# Recognition of an ANTAR domain-containing protein by a nanobody

The target was an ANTAR domain-containing protein from Rhodobacterales, and the sequence used may represent a single domain of it.

Target: MAKEEELIRLERELVDTRNAAVAMILGMAEGIVSSPAGREELASGFEAAAKDADQVTKRLATLVSLALRNGGRC

Starting nanobody: EVQLVESGGGLVQPGGSLRLSCAASGFTISDSAMAWFRQAPGKEREFVAESIGDSDTLYGASVVGRFTMSRDDSKNTVYLQMNSLRAEDTAVYYCAALLLEGRFSLALYWGQGTLVTVSS

Predicted complex (target, then binder):
């Protein structure tokens, strides 16, 4: 019972931590990239890192790449 | 306007199956992380499943092997196939999307939820 509730909390925290990491990476990208071409080059780098990566890395890198290419969209 | 609308909830017997749908509008589901969460009465909201691009779907430990998340990009809809249902699966199920707002900010959007009750 207590172990099951702890697992639920940990799973939620892992997802939240991944999302926070992506936001921090995007914040760093804002400080480095000054052009649309540079933004696309960085997005392509994360997409390449996602290719053939383990699933943890792939999910993180894919989300960063998608965000860089789709920035400002709503 | 970003909207997520869940459907397919209802009453089902233990061992039964249900398929939940989440129709998205205002964005393209292939451009975001899509997820399912659930919240049982008196409990914290629990992660159920998440789909991001071509990566493998990630499942919560309590549902892995029984639930399958999928999507149909042509209908801009995600699904949750729930098999071998148990009383412990009784909860409000929420669809969620993680979207970029502005240049470098992420925002989490939620649907209204759909109730699943597993009872004899």
């Amino acid at each position: 019972m207590a172990k099951e509730e702890e697992l639920i909390r940990l799973e939620r925290e892992l997802v939240d931590t991944r999302n926070a990491a992506v936001a921090m990476i995007l914040g760093m990208a804002e400080g480095i990239v000054s052009s649309p071409a540079g933004r696309e080059e960085l997005a392509s780098g994360f997409e390449a890192a996602a290719k053939d990566a383990d699933q943890v890395t792939k999910r993180l890198a894919t989300l960063v790449s998608l965000a860089l290419r789709n920035g400002g969209r709503c | 306007e970003v909207q997520l609308v869940e459907s397919g909830g209802g009453l089902v017997q233990p061992g039964g199956s249900l398929r939940l749908s989440c129709a998205a509008s205002g964005f393209t589901i292939s451009d975001s992380a899509m997820a399912w969460f659930r919240q049982a009465p008196g409990k914290e909201r629990e992660f159920v499943a998440e789909s991001i691009g071509d990566s493998d779907t990630l499942y919560g430990a309590s549902v892995v092997g029984r639930f399958t998340m999928s999507r149909d990009d042509s209908k801009n809809t995600v699904y949750l196939q729930m098999n071998s249902l148990r009383a412990e699966d009784t909860a409000v199920y929420y669809c969620a999307a993680l979207l970029l707002e502005g240049r470098f900010s992420l925002a989490l959007y939620w649907g209204q939820g759909t109730l699943v009750t597993v009872s004899s």

Residues are numbered sequentially along each chain, not by an antibody convention. All structures and binding effects described here came from calculation rather than experiment.

The site was mainly helical, spanning target residues E4 to G31 and Q55 to N70 and ending in a short C-terminal loop. The starting nanobody laid its framework against target I8, E11, R12 and V15, and its CDR2 against R18 and the stretch from Q55 to L63. CDR1 reached target N70, while CDR3 covered residues between N19 and E30 and between L63 and G72.

## 1. G26A/A33V/L100R

The G26A/A33V/L100R mutant gave a predicted gain in affinity over the starting design. In CDR3, L100 had rested against target A67 and G71, whereas R100 lay along L26 and G72 and formed a salt bridge with E30. Arginine plausibly suited this spot because its long stem can cover nonpolar surface while its tip meets a carboxylate.

In CDR1, V33 pressed on target L63, which alanine had only grazed, and made a backbone hydrogen bond with C74. Binder position 26 had no steady contact before or after. Binder R103 gained hydrogen bonds to target G27, while the salt bridge from binder E44 to target R12 and some CDR2 contacts disappeared. No edit could be credited alone, and all three were carried into the running best.

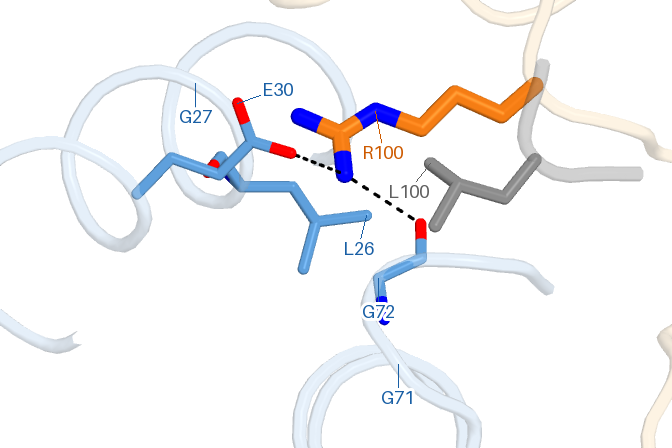
L100R near target L26, E30 and G72, with the old binder laid onto the new pose, the old side chain gray, the new one orange and target residues blue. The close-ups each come from a single predicted structure, whose polar contacts are dashed; some don't hold up in repeat predictions, and the text doesn't count them.

## 2. L106W

The predicted affinity conferred by L106W trailed that of the running best by a wide margin. This CDR3 leucine had nestled against target V22, A23 and C74. With tryptophan there was no reliable pose from which to read contacts, but a rigid double ring may have been too large for the space. Leucine was retained.

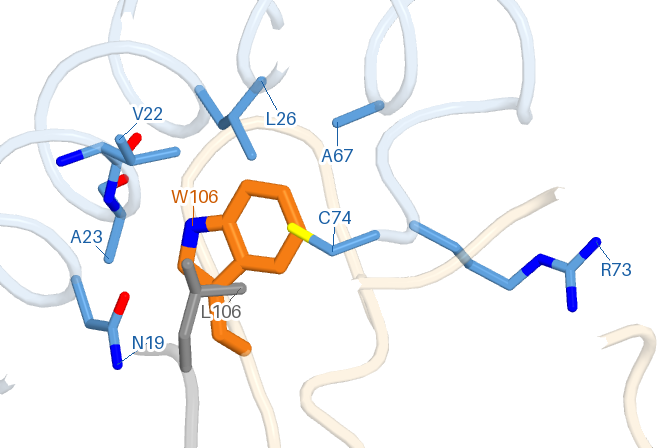
L106W laid onto the earlier pose, beside target V22, A23 and C74.

## 3. V33A/G53S/R100A

One would expect the V33A/G53S/R100A mutant to bind the target more weakly than the running best. The pose shifted, and binder A100 touched target N70 in place of arginine's contacts with L26, E30 and G72. Binder R103 lost its hydrogen bonds to target G27 and came near the like-charged R39.

Binder A33 only brushed target L63 and L66, and S53 in CDR2 lost glycine's faint contact with L66. Removal of the R100 salt bridge was a plausible cause, although the edits were not separated. None was kept.

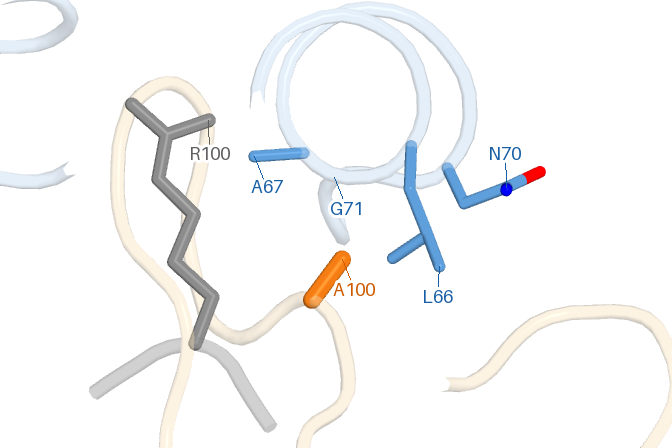
R100A near target L66, A67 and N70, with the old binder laid onto the new pose.

## 4. F104M

For F104M, the prediction was a large loss of affinity. F104, in CDR3, had lain against target G27, and methionine kept that contact while adding M24, so the contacts did not explain the result. One possibility is that a flat, rigid ring covers the helix surface exposed by a glycine better than a flexible chain does. Phenylalanine stayed.

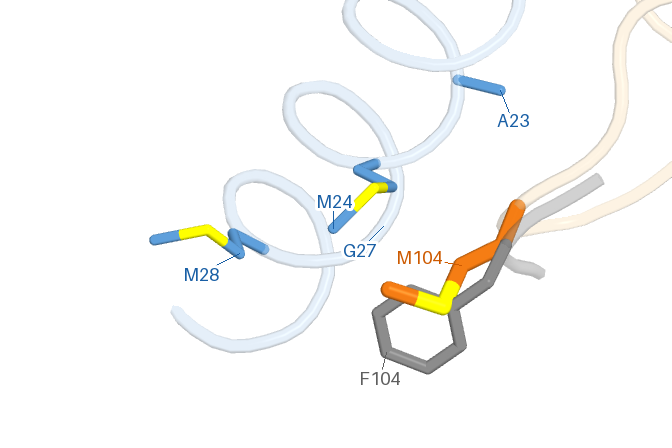
F104M beside target A23, M24, G27 and M28.

## 5. L98E

The modelled affinity of L98E fell far short of that of the running best. L98, in CDR3, had packed against target N19, and the glutamate mutant could not be placed with confidence. The edit probably put a charge in a sheltered spot, where shedding its water would be costly. It was discarded.

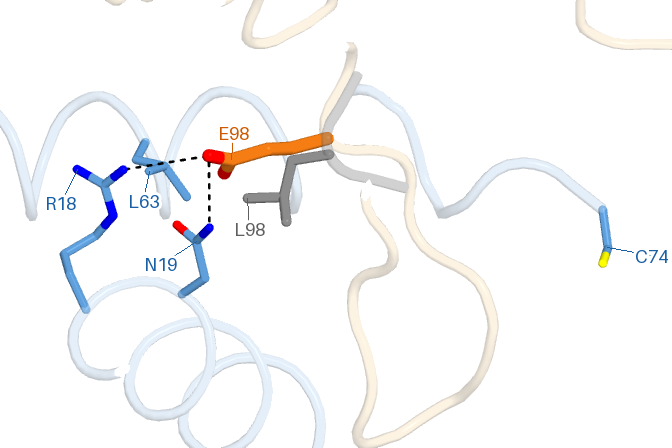
L98E among target R18, N19, L63 and C74.

## 6. D56W

Compared with the running best, D56W would be expected to bind far more weakly. D56, in CDR2, had made only glancing contact with target R59, yet tryptophan left the complex without a dependable pose. So light a contact explained little, though the aspartate may have supported the CDR2 turn or complemented the nearby positive charge. It remained in place.

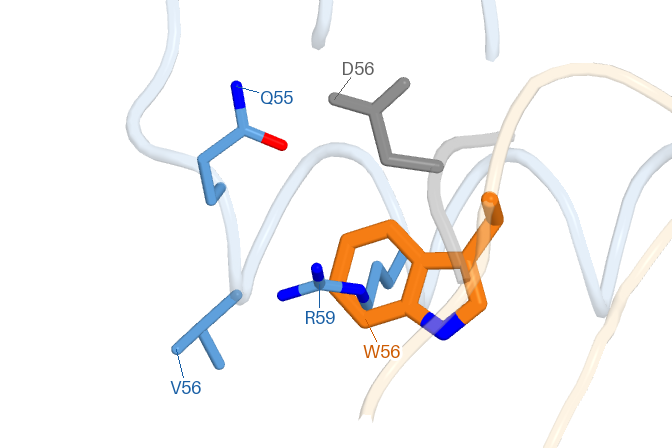
D56W laid onto the earlier pose, near target Q55, V56 and R59.

## 7. G53T/S55D/R100P

The G53T/S55D/R100P mutant showed a steep drop in predicted affinity. In CDR2, S55 had hydrogen-bonded to target T62, but neither D55 nor T53 held a steady contact. In a shifted pose, binder P100 sat against target L66, A67 and N70, without the salt bridge to E30.

As in mutant 3, binder R103 let go of target G27 and approached R39, suggesting that R100 helped to position CDR3. A new salt bridge between binder D56 and target R59 evidently did not compensate. The running best was unchanged.

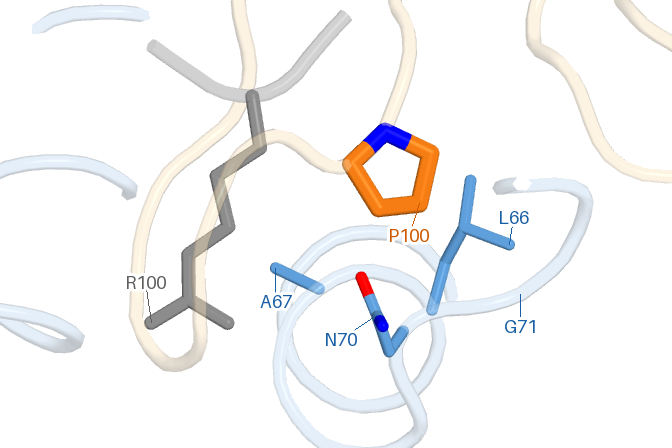
R100P near target L66, A67 and N70, with the old binder laid onto the new pose.

## 8. S32V/V33A/L58Q

The computed affinity conferred by S32V/V33A/L58Q was below that of the running best. In CDR1, V32 lost serine's light contacts with target L66 and C74, and A33 gave up the hydrogen bond to C74 and most of the packing on L63. In CDR2, Q58 still lay against target R59, although a polar amide may cover an arginine stem less well than leucine. The loss could not be assigned to one edit, and all were dropped.

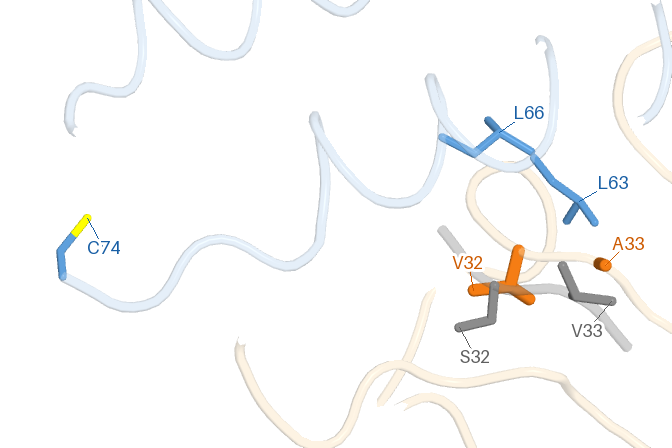
V33A and S32V near target L63, L66 and C74.

## 9. I52P/L58P/R100K

One would expect I52P/L58P/R100K to bind much less tightly than the running best. In CDR2, I52 had packed against target R59, T62 and L63, and L58 against R59. No credible pose emerged for the mutant. Two prolines, which restrict the backbone and lack an amide hydrogen, could have distorted CDR2, so the result said little about lysine as a partner for target E30. The edits were set aside.

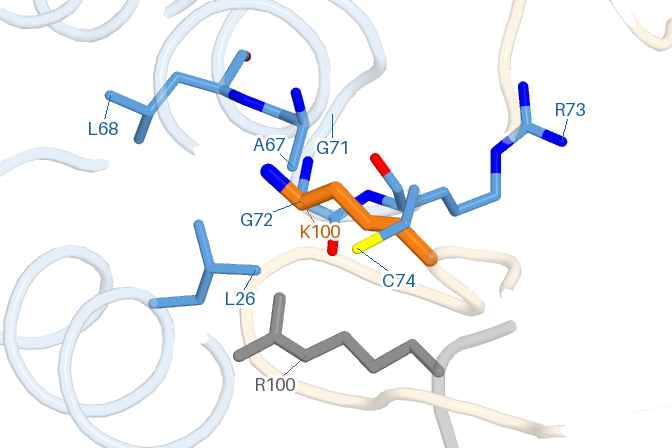
R100K laid onto the earlier pose, near target L26, G71 and G72.

## 10. L106F

L106F brought a large predicted loss of affinity. Like tryptophan, phenylalanine yielded no trustworthy pose when it replaced the leucine lying against target V22, A23 and C74. The two results together suggested a space fitted to a branched aliphatic side chain and intolerant of rings. L106 was again retained.

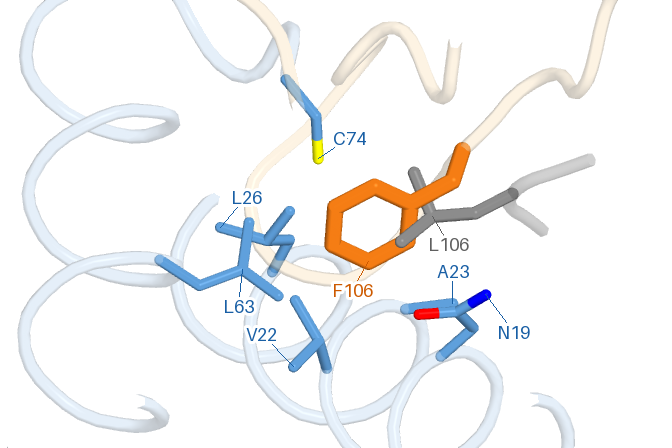
L106F laid onto the earlier pose, beside target V22, A23 and C74.

## 11. S32Y/V33A/G53T

The affinity predicted for S32Y/V33A/G53T lay far below that of the running best, and the pose was uncertain. Binder S32 and G53 had both just reached target L66, while V33 had contacted L63 and C74. Enlarging two small residues near the same leucine may have crowded the interface, or the loop may have needed glycine's flexibility. None of the edits was adopted.

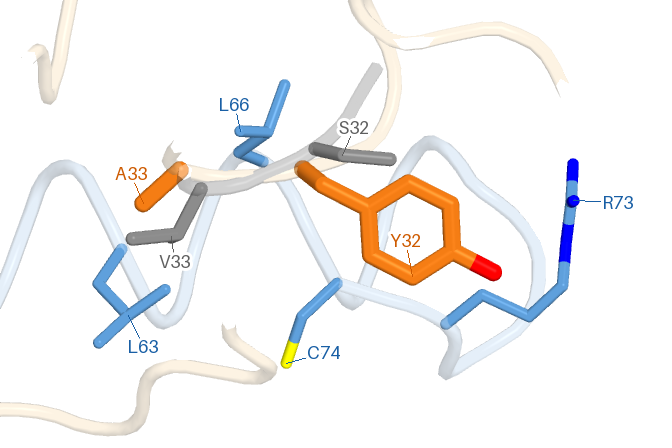
V33A and S32Y laid onto the earlier pose, near target L63, L66 and C74.

## 12. S32N

S32N would be expected to bind about as tightly as the running best. Asparagine packed against target C74, where serine had only skimmed L66 and C74. This CDR1 position therefore seemed to tolerate a slightly larger polar residue without profiting from the added contact. Serine was kept.

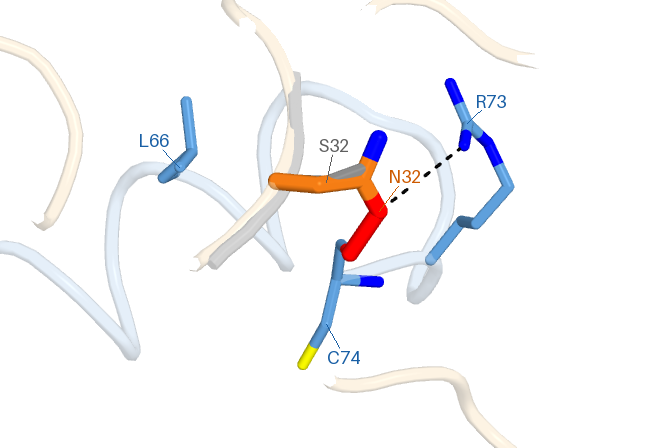
S32N beside target L66, R73 and C74.

## 13. R100H

For R100H, predicted affinity declined sharply, and no convincing pose was found. This edit isolated the CDR3 arginine that had packed on target L26 and G72 and paired with E30. Histidine is shorter and mostly uncharged at neutral pH, so it probably supplied neither the reach nor the charge. R100 stayed.

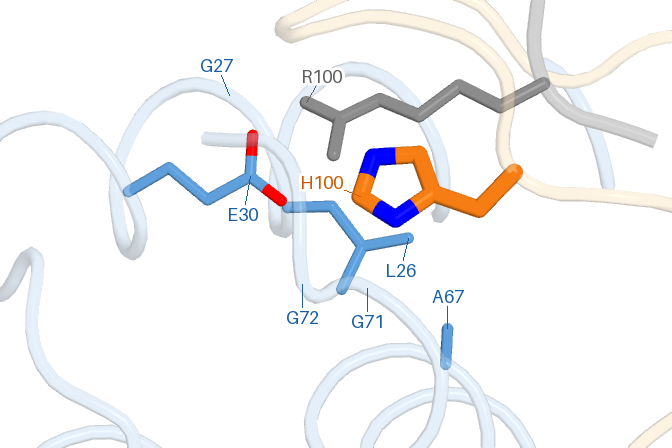
R100H near target L26, G27, E30 and G72.

## 14. L108W

The predicted affinity conferred by L108W exceeded that of the running best. This CDR3 leucine had scarcely reached target N19, whereas tryptophan packed against V15. Binder R45 gained a backbone hydrogen bond to target R12 and binder L106 settled against N19, although binder R103 lost its packing on E30.

Unlike L106, L108 had been only loosely engaged, and the large ring probably filled unused space over a nonpolar patch. The edit was carried into the running best.

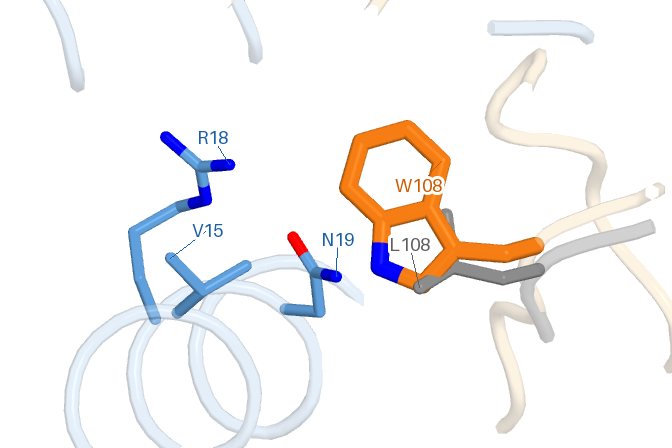
L108W beside target V15, R18 and N19.

## 15. V33A

One would expect V33A to bind more tightly than the running best, which now contained W108. Restoring the original alanine removed the backbone hydrogen bond to target C74 and most of the contact with L63, and binder R103 lost a salt bridge with E30. CDR2, however, engaged more fully: D54 formed a salt bridge with target K58, S55 packed on K58, and D56 made a backbone hydrogen bond to Q55.

The smaller residue may have let CDR2 settle closer to the helix. The result also cautioned against blaming V33A for the losses in mutants 3, 8 and 11, which carried other edits and lacked W108. Alanine was adopted.

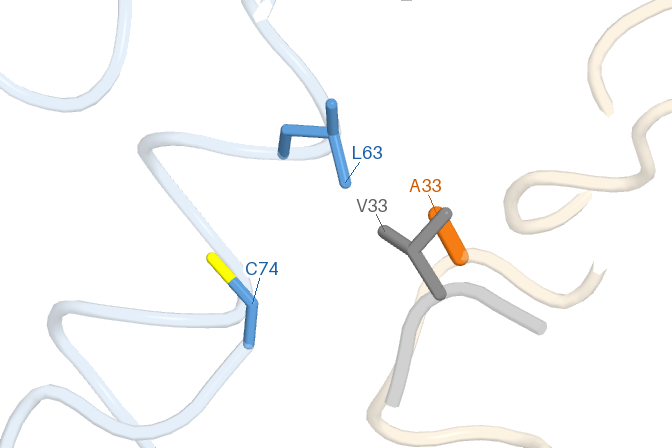
V33A near target L63 and C74.

## 16. I52L

I52L lowered the predicted affinity relative to the running best. Leucine touched the same target residues as isoleucine, namely R59, T62 and L63, but the contacts of binder D54 and S55 with K58, and the hydrogen bond from D56 to Q55, were lost. Isoleucine branches closer to the backbone, and that shape may have held the rest of CDR2 in register. It was retained.

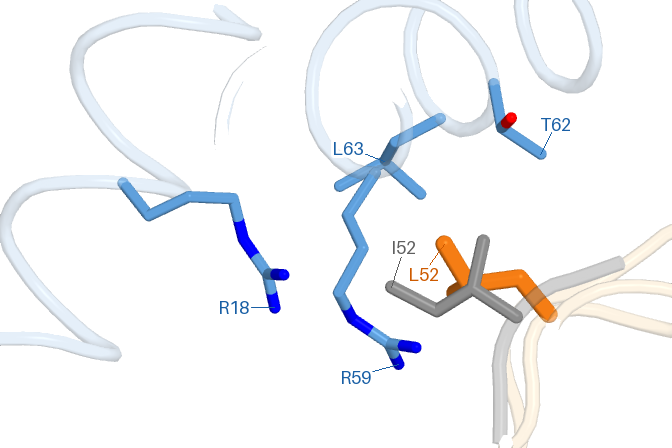
I52L among target R18, R59, T62 and L63.

## What the predictions favored

The best design overall was mutant 15, which differed from the start by G26A/L100R/L108W. Its predicted binding was far better than that of the starting nanobody, and its interface was modelled with confidence. The contribution of G26A was never isolated.

Final nanobody: EVQLVESGGGLVQPGGSLRLSCAASAFTISDSAMAWFRQAPGKEREFVAESIGDSDTLYGASVVGRFTMSRDDSKNTVYLQMNSLRAEDTAVYYCAALLREGRFSLAWYWGQGTLVTVSS

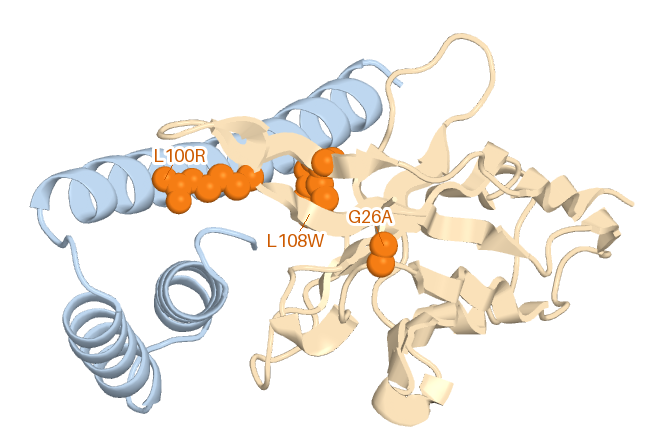
The final complex, with the target pale blue, the binder pale orange and the side chains that differ from the start shown as orange spheres.

In CDR3, the predictions favored arginine at 100 to cover target L26 and pair with E30, phenylalanine at 104 over M24 and G27, and tryptophan at 108 against V15. They favored leucine at both 98 and 106, against the surface formed by target N19, V22, A23 and L63.

In CDR2, they favored isoleucine at 52 against target R59, T62 and L63, and aspartate at 56 near Q55 and R59, with a small alanine at CDR1 position 33 once W108 was present. Salt bridges from binder E50 to target R18 and from binder D54 to target K58, along with framework packing on I8, R12 and V15, completed the modelled interface but were not tested by edits.

The predictions disfavored aromatic rings at 106, a negative charge at 98, tryptophan at 56, histidine at 100, and even the conservative edits F104M and I52L. Combinations that put prolines into CDR2 or enlarged G53 also fared badly, though the blame there was shared. Added bulk was favored where it appeared to fill a gap, and extra contacts alone were no guide to predicted affinity.